The target was a thioredoxin family protein from Actinomycetes, with the sequence: MEIVVLTVPDCPHAPLLEEHLSRAMADVGLDGPIVRRTVNSAEDARLRGMRGSPTLLVDGVDPFAVAGMPVSVSCRVQKVPSVAALRQVLRRKSASGDPIPGQQVTVHASSTT

The starting binder was a nanobody (VHH), with the sequence: QVQLVESGGGSVQAGGSLRLSCAASGNTDLIFAMGWFRQAPGKEREGVAALPWFSGDPYYADSVKGRFTVSLDNAKNTVYLQMNSLKPEDTALYYCAAGDDPRDKNLLRPSSYKYWGQGTQVTVSA

This is the structural model for those sequences.
Amino acid sequence: MEIVVLTVPDCPHAPLLEEHLSRAMADVGLDGPIVRRTVNSAEDARLRGMRGSPTLLVDGVDPFAVAGMPVSVSCRVQKVPSVAALRQVLRRKSASGDPIPGQQVTVHASSTT
Amino acid sequence: QVQLVESGGGSVQAGGSLRLSCAASGNTDLIFAMGWFRQAPGKEREGVAALPWFSGDPYYADSVKGRFTVSLDNAKNTVYLQMNSLKPEDTALYYCAAGDDPRDKNLLRPSSYKYWGQGTQVTVSA
């Protein structure tokens, strides 16, 4: 699992996101680096799908992206995602056997064939 | 579960202002966005404004852009809708909504939201 935080220079919100993300990763048993990547232009933001600083990418996908939201290099956050919200995002992405998130009731009846 | 309580509705003359409030409680740690919707009698519920909590700017319907402003008091988990330059066509029952899954959602669509308040009436007389 690849974890990338996109940020713009001097944006103060990335450290808090990374702190919450580190705690959520530990809670779900993920080891690995959080890669911080600086975005320096609107063109780079467009290519990487940055919709504001910071942006989280999990295996190249922003789990908080909404339809129609434009790319942006603005350093704006109303509220950094909670550790609980990040745990849910990571649990949805970490499974290789395709378990249904939050629905683990029939594991023995369904091998993923 | 999330509970949403709206307040601040009322009657006002055209050109006037009202401020709606929506207080969120319960499992608010999972909220990604909150939105305001309205429904006039005999019409479909329509999106008015939405505020993503993580990264991004507020959204507005074209019919209210420049007149309405959405904001968040993070400490109180309360979203406000400041409605200025009100018109009779703004008359509707206004709803607050909260969503916990942003993926590929249009934040001005009712189907994007899981939790809803009971609504507060706004009436604008000519």

The site consisted mostly of loops, with a helical edge at target Ala84 and Ala85. The nanobody's CDR2 lay against target Pro54, Phe64, Met69 and the stretch from Arg76 to Pro81. CDR1 reached target Val66, Ser82 and the helix, while CDR3 lay mainly along target Phe64 to Ala67. Residues are numbered sequentially along each chain, not by an antibody scheme. Every structure and binding outcome here is a computed prediction, with no measurement behind it.

## Design 1: F54W/P102F

Binder Phe54, in CDR2, packed against target Pro54, Phe64, Val77 and Pro81, and binder Pro102, in CDR3, also touched Phe64. With both enlarged, the design was predicted to bind worse, and it had no reliable pose. Tryptophan may have been too bulky for the hydrophobic pocket, but the two changes could not be separated.

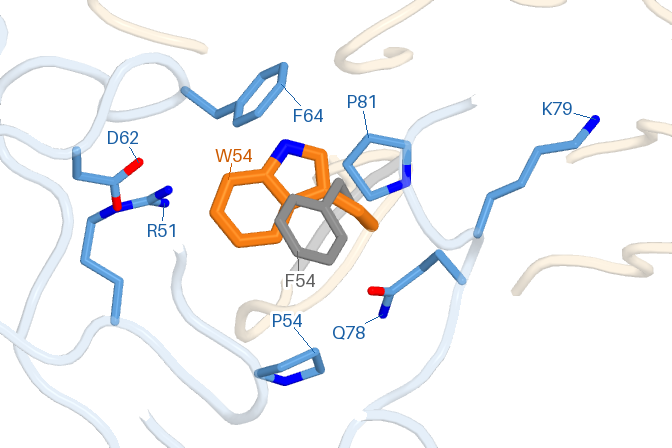
F54W near target Pro54, Phe64 and Pro81, with the old side chain gray, the new one orange and target residues blue. Only one of the repeated predictions is pictured each time, with dashes for its possible hydrogen bonds; a bond that most other predictions lack is treated as absent in the text.

## Design 2: F32L

Binder Phe32, in CDR1, rested on target Val66. Computed binding went up with leucine, and this design became the incumbent. Leu32 packed on target Phe64 instead, and the backbone of binder Pro52 gained a hydrogen bond to target Gln78, although binder Leu30 lost touch with the helix. The smaller side chain may have let the neighboring loops settle more favorably.

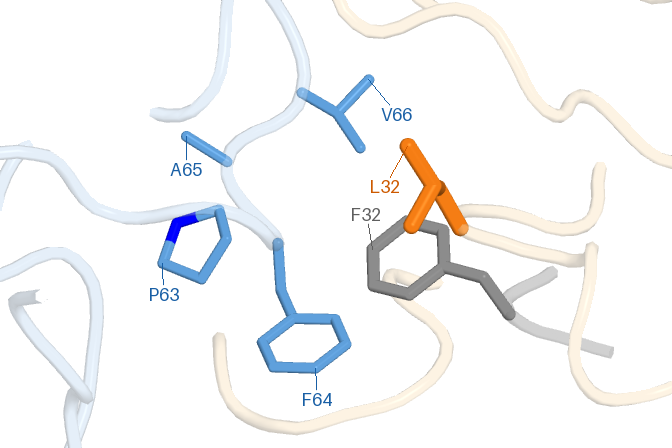
F32L beside target Phe64 and Val66.

## Design 3: L51H/D57T

In the incumbent's CDR2, Leu51 packed on target Gln78 and Asp57 hydrogen-bonded to target Ser72 and Ser74. The result was a large predicted loss, with no dependable pose. Either putting a polar ring at a packing position or removing the carboxylate could have been responsible.

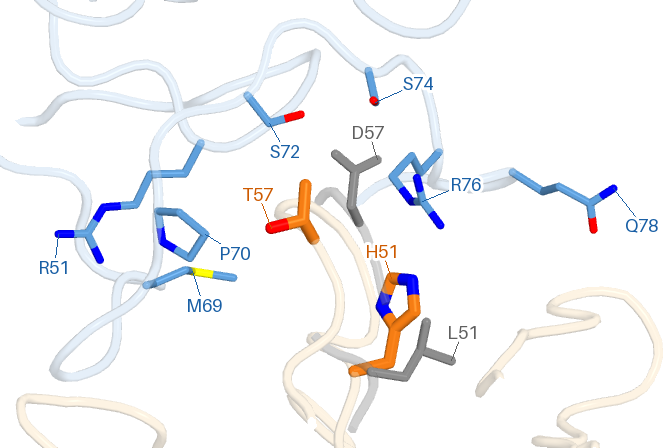
L51H/D57T with target Ser72, Ser74, Arg76 and Gln78.

## Design 4: P102E

Binder Pro102 now made a backbone hydrogen bond with target Ala67. Glutamate here was predicted to bind worse. It only grazed target Arg92, forming no salt bridge, and the bond to Ala67 passed to binder Lys105. An unpaired charge probably suited this largely nonpolar loop poorly.

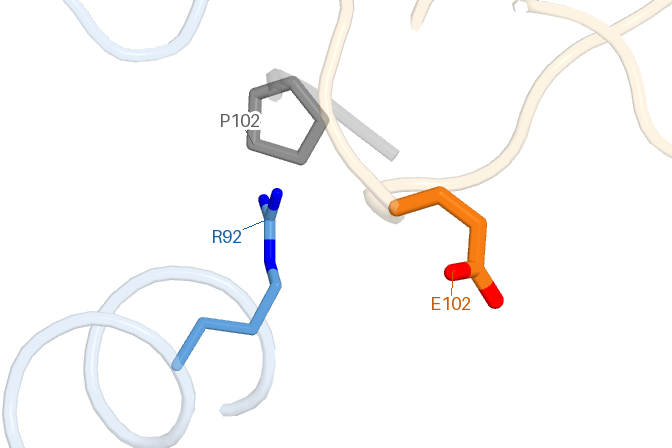
P102E and target Arg92, with the old binder laid onto the new pose.

## Design 5: S55Y

Binder Ser55, in CDR2, touched target Gly52 and hydrogen-bonded to the backbone of target Pro54. Computed binding went down with tyrosine. The new ring packed on target Thr55, Asp62, Phe64 and Val77 and hydrogen-bonded to Asp62 and the Leu56 backbone. However, binder Phe54 lost target Leu17 and Pro54, suggesting that the new contacts came at the cost of displacing an important neighbor.

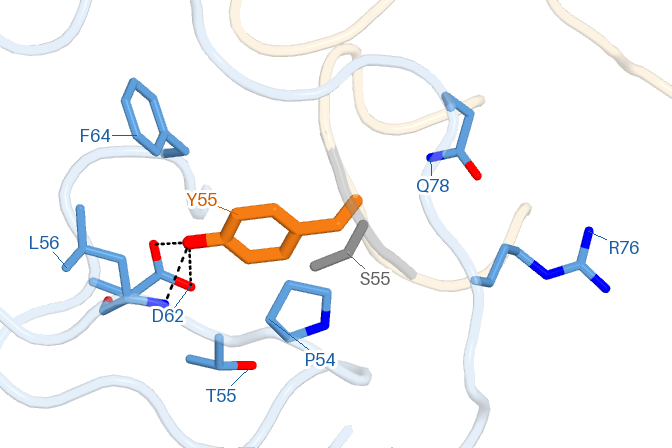
S55Y among target Pro54, Thr55, Leu56, Asp62 and Phe64.

## Design 6: L30F/L107V

Binder Leu30, in CDR1, had no lasting contact with the target, while Leu107, in CDR3, packed on target Val66. The pair brought a large predicted gain and was carried forward. Phe30 lay against target Ala85 and Gln88, Val107 packed on target Met69, and binder Pro102 now touched Val66. Covering the helix with a ring and fitting CDR3 more snugly could both have helped; neither change was tested alone.

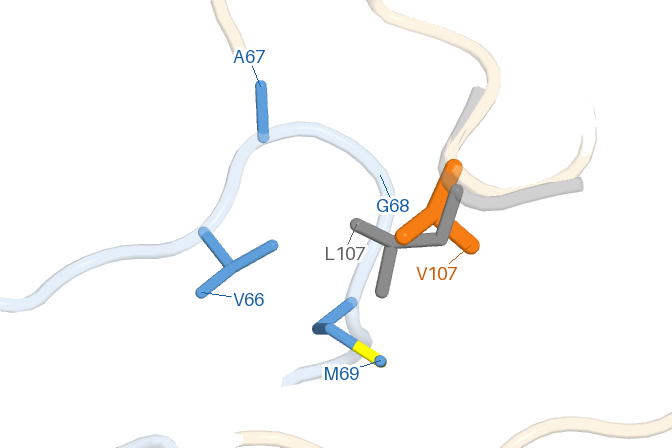
L107V beside target Val66, Ala67, Gly68 and Met69.

## Design 7: Y59I

Binder Tyr59, in CDR2, packed on target Met69. Isoleucine left computed binding essentially unchanged, so the incumbent stayed. Ile59 touched both Met69 and target Pro70, while the contact with target Val66 passed from binder Pro102 to Val107. Nonpolar packing apparently served here without an aromatic ring.

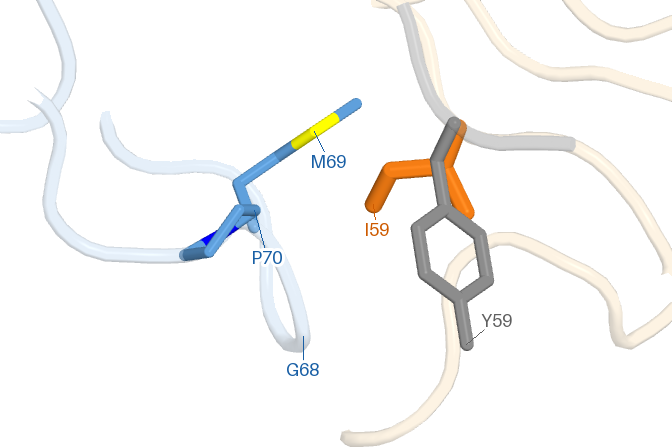
Y59I next to target Met69 and Pro70.

## Design 8: F54H/Y59M

In the incumbent, Phe54 sat among target Leu17, Pro54, Phe64, Val77, Val80 and Pro81, its backbone bonded to target Gln78, and Tyr59 lay on target Met69. This design was predicted to bind about as well and was not adopted. His54 kept Phe64, Pro81 and the Gln78 bonds and added a hydrogen bond to the target Lys79 backbone. Binder Met59 covered Met69 and Pro70. A flat ring with a new polar contact may have offset the reduced packing.

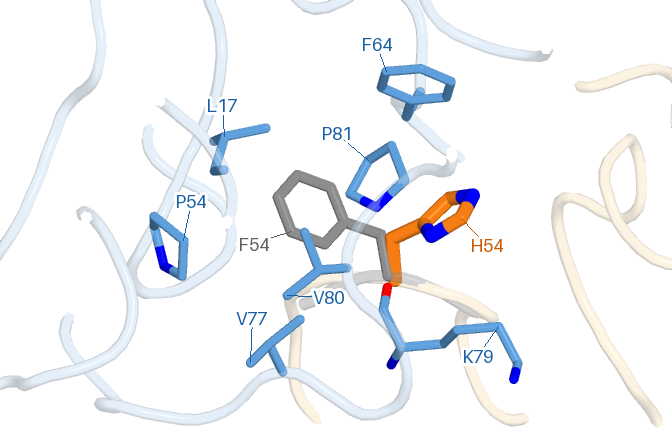
F54H among target Leu17, Phe64, Lys79 and Pro81.

## Design 9: L51M/F54L/G56A

All three changes fell in CDR2, where Leu51 touched target Gln78, Phe54 filled the pocket, and the Gly56 backbone hydrogen-bonded to target Arg76 and Gln78. Computed binding fell sharply, and no trustworthy pose emerged. Losing the ring or crowding the glycine's close approach were plausible causes, though no change could be singled out.

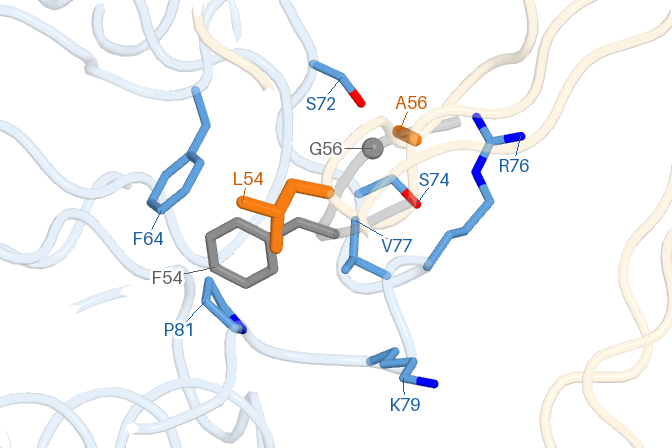
F54L and G56A with target Phe64, Arg76, Val77 and Pro81.

## Design 10: S55I

This change removed the hydroxyl of binder Ser55, which bonded to the target Pro54 backbone. The design was predicted to bind much worse. Ile55 packed on target Gly52, Pro54 and Val77 but lacked the hydrogen bond, and binder Phe54 again lost target Leu17 and Pro54. As with tyrosine, extra bulk seemed to unseat the neighboring ring.

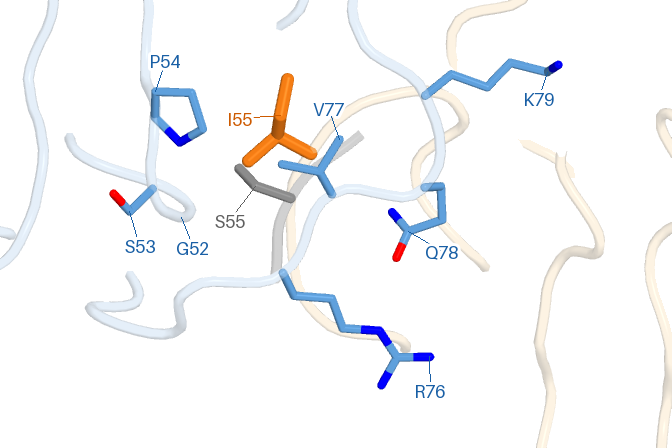
S55I against target Gly52, Pro54 and Val77.

## Design 11: D57H

Binder Asp57, the partner of target Ser72 and Ser74, was now changed alone. A large predicted loss followed, and the pose was uncertain. A compact carboxylate accepts hydrogen bonds from serines well and complements the nearby target Arg76; histidine probably could not do the same. Loss of the aspartate might also have explained design 3.

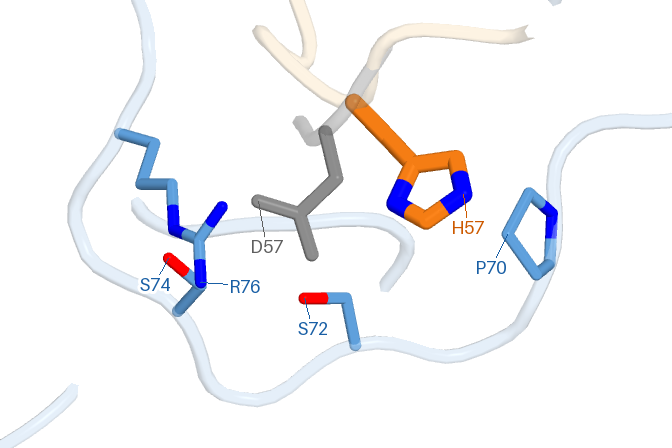
D57H near target Ser72, Ser74 and Arg76.

## Design 12: F54L

Leucine alone replaced the binder's Phe54 ring in the pocket between target Leu17, Phe64 and Pro81. Computed binding dropped steeply. The pose shifted, and Leu54 kept those neighbors but lost target Pro54, Val77 and Val80, while binder Pro52 lost its bond to target Gln78. Since histidine had been tolerated, ring shape appeared to matter more than hydrophobicity alone.

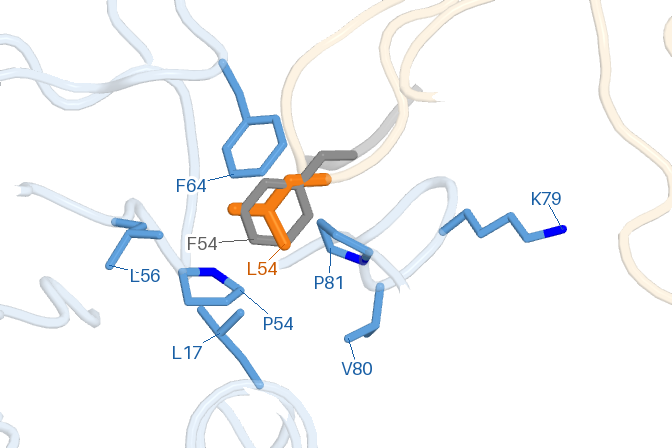
F54L among target Leu17, Pro54, Phe64 and Pro81.

## Design 13: A50S

Binder Ala50, in CDR2, only brushed target Met69. Serine made no appreciable difference to predicted binding and was not kept. It remained just as peripheral, its hydroxyl apparently finding no partner on the target, though binder Val107 gained contact with target Gly68.

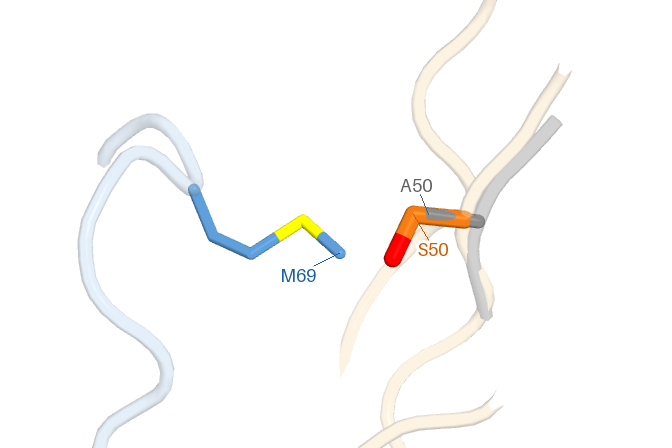
A50S near target Met69.

## Design 14: F54I

Isoleucine was the next substitute for binder Phe54, which packed on target Phe64, Pro81 and the rest of the pocket. Much worse binding was predicted. Ile54 retained backbone bonds to target Gln78 but packed only on Phe64 and Pro81. Histidine had packed on the same residues, so the difference probably lay in its flat shape or its side-chain hydrogen bond.

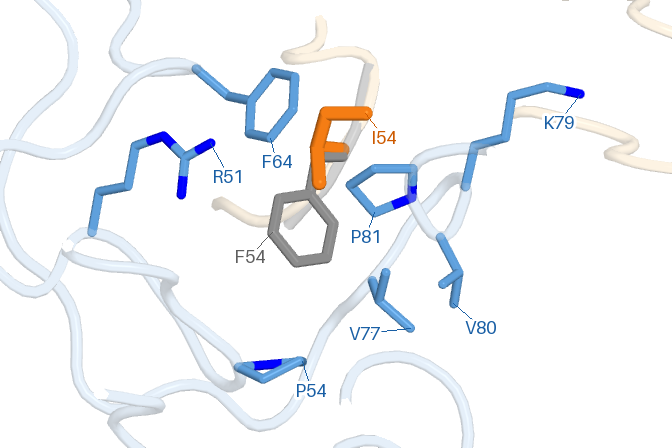
F54I with target Phe64, Val77, Val80 and Pro81.

## Design 15: A33P/F54L/K105P

Binder Ala33, in CDR1, packed on target Val66, Phe54 occupied the pocket, and Lys105, in CDR3, skimmed target Ala67 and Gly68. The combination gave a large predicted loss and no credible pose. F54L had done comparable harm alone, so little could be learned about the prolines.

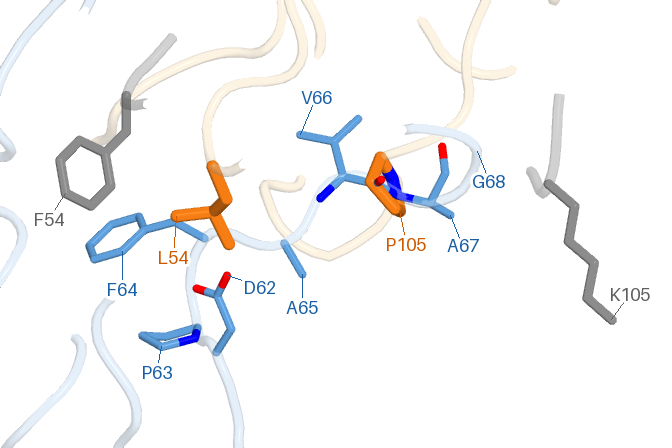
F54L and K105P near target Phe64, Ala67 and Gly68, with the variant laid onto the earlier design's pose.

## Design 16: A50G/G56L

Binder Ala50 made only glancing contact with target Met69, whereas Gly56 bonded through its backbone to target Arg76 and Gln78. Computed binding went far down, and the binder could not be placed reliably. Leucine was the likelier cause, since a side chain could obstruct that close backbone pairing, but it was not tested alone.

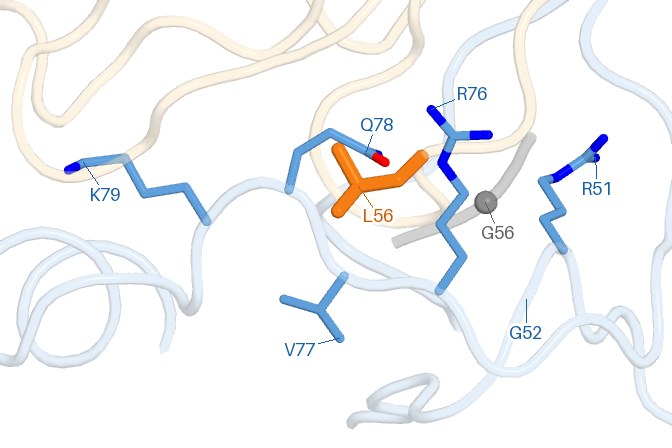
G56L by target Arg76, Val77 and Gln78, with the variant laid onto the earlier design's pose.

## Design 17: A50W/Y59I/P102F

Binder Ala50 lay at the fringe of target Met69, Tyr59 packed on that methionine, and Pro102 touched target Val66. This design was predicted to bind better and became the incumbent. Phe102 packed on Val66, Ile59 covered target Met69 and Pro70, and Trp50 made no persistent target contact. Binder Val107 added packing on Val66 and target Gly68, and both it and Phe102 formed backbone bonds with target Ala67.

Y59I had been neutral alone, so a closer CDR3 fit was a plausible explanation, though no single change could be credited. The result also hinted that tryptophan had been the problem in design 1.

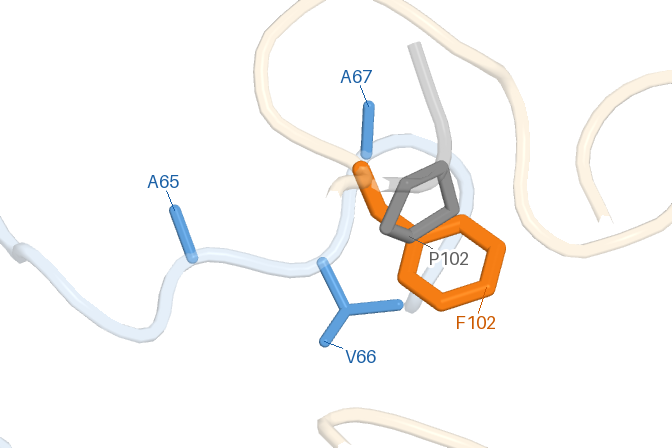
P102F beside target Ala65, Val66 and Ala67.

## Design 18: D29S/G56D/F102L

Binder Asp29, in CDR1, lightly touched target Ser82, Ala84 and Ala85. Binder Gly56 still bonded to target Arg76 and Gln78, and Phe102 engaged target Val66 and Ala67. The predicted loss was large, with no convincing pose. Every replacement of Gly56 had now accompanied such a loss, suggesting little room there, although other changes were always present.

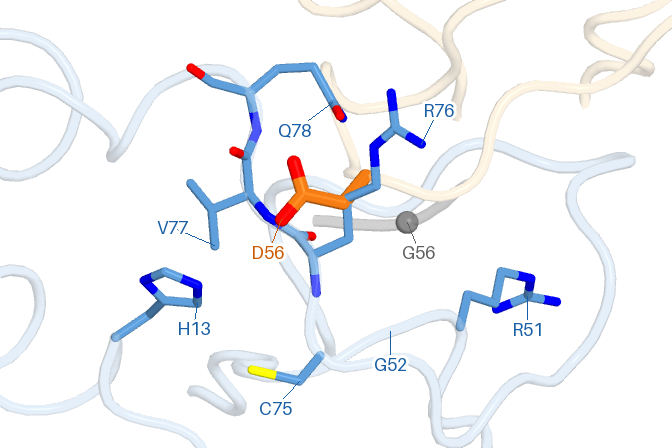
G56D near target Arg51, Arg76 and Gln78, with the variant laid onto the earlier design's pose.

## Design 19: F30T/L51I/K105L

Binder Phe30 covered target Ala85 and Gln88, Leu51 packed on target Gln78, and Lys105 grazed target Ala67. Computed binding went down. Ile51 and Leu105 kept their predecessors' contacts, but Thr30 did not hold onto the helix. Binder Phe54 also lost target Leu17, Pro54 and Val77, and a salt bridge from binder Asp57 to target Arg76 evidently did not compensate. Either loss of packing could have contributed.

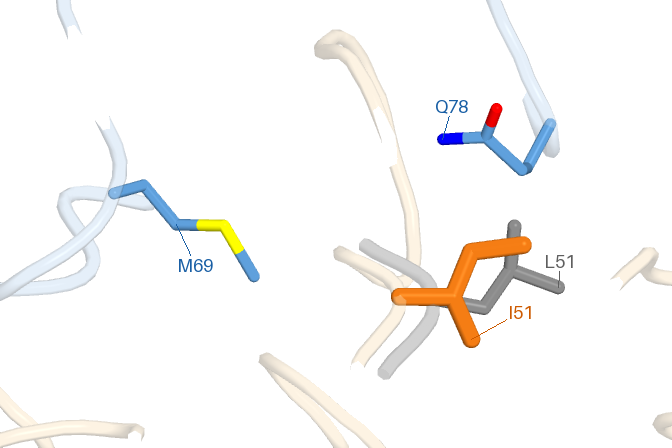
L51I beside target Met69 and Gln78.

## The resulting nanobody

Design 17 was the best overall. It carried L30F/F32L/A50W/Y59I/P102F/L107V, had a confidently modelled interface, and was predicted to bind far better than the starting nanobody.

Its sequence was: QVQLVESGGGSVQAGGSLRLSCAASGNTDFILAMGWFRQAPGKEREGVAWLPWFSGDPIYADSVKGRFTVSLDNAKNTVYLQMNSLKPEDTALYYCAAGDDFRDKNVLRPSSYKYWGQGTQVTVSA

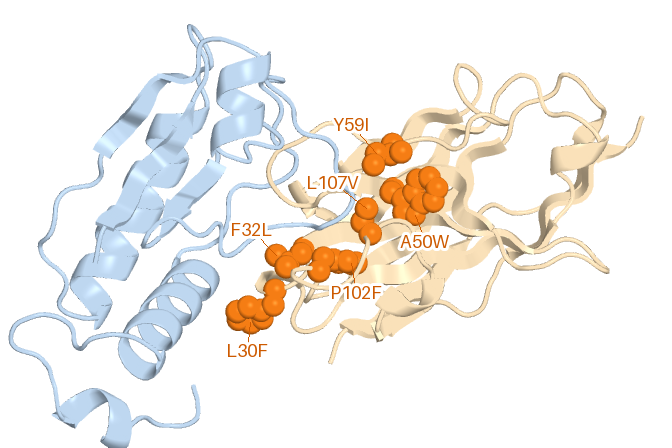
The final complex, with the target pale blue, the binder pale orange and side chains that differ from the start as orange spheres.

## What the target wants

The predictions favor preserving the center of CDR2. Binder position 54 needs a flat ring of moderate size in the pocket around target Phe64 and Pro81: phenylalanine, or possibly histidine. Around it, they favor a small serine at 55 bonded to the target Pro54 backbone, glycine at 56 against target Arg76 and Gln78, and aspartate at 57 facing target Ser74.

The predicted gains came from nonpolar changes around this center. Leu32 against target Phe64 was the only one shown to help alone. Phe30 on the target helix, and Phe102 and Val107 along target Val66 to Met69, were favored in combinations. Binder position 59 accepted several hydrophobic side chains over Met69, and position 50 appeared permissive.

The predictions argue against leucine or isoleucine at binder position 54, bulk at 55, histidine at 57 and glutamate at 102, and more tentatively against tryptophan at 54 or any side chain at 56. Designs that made new contacts while unseating Phe54 were consistently predicted to bind worse.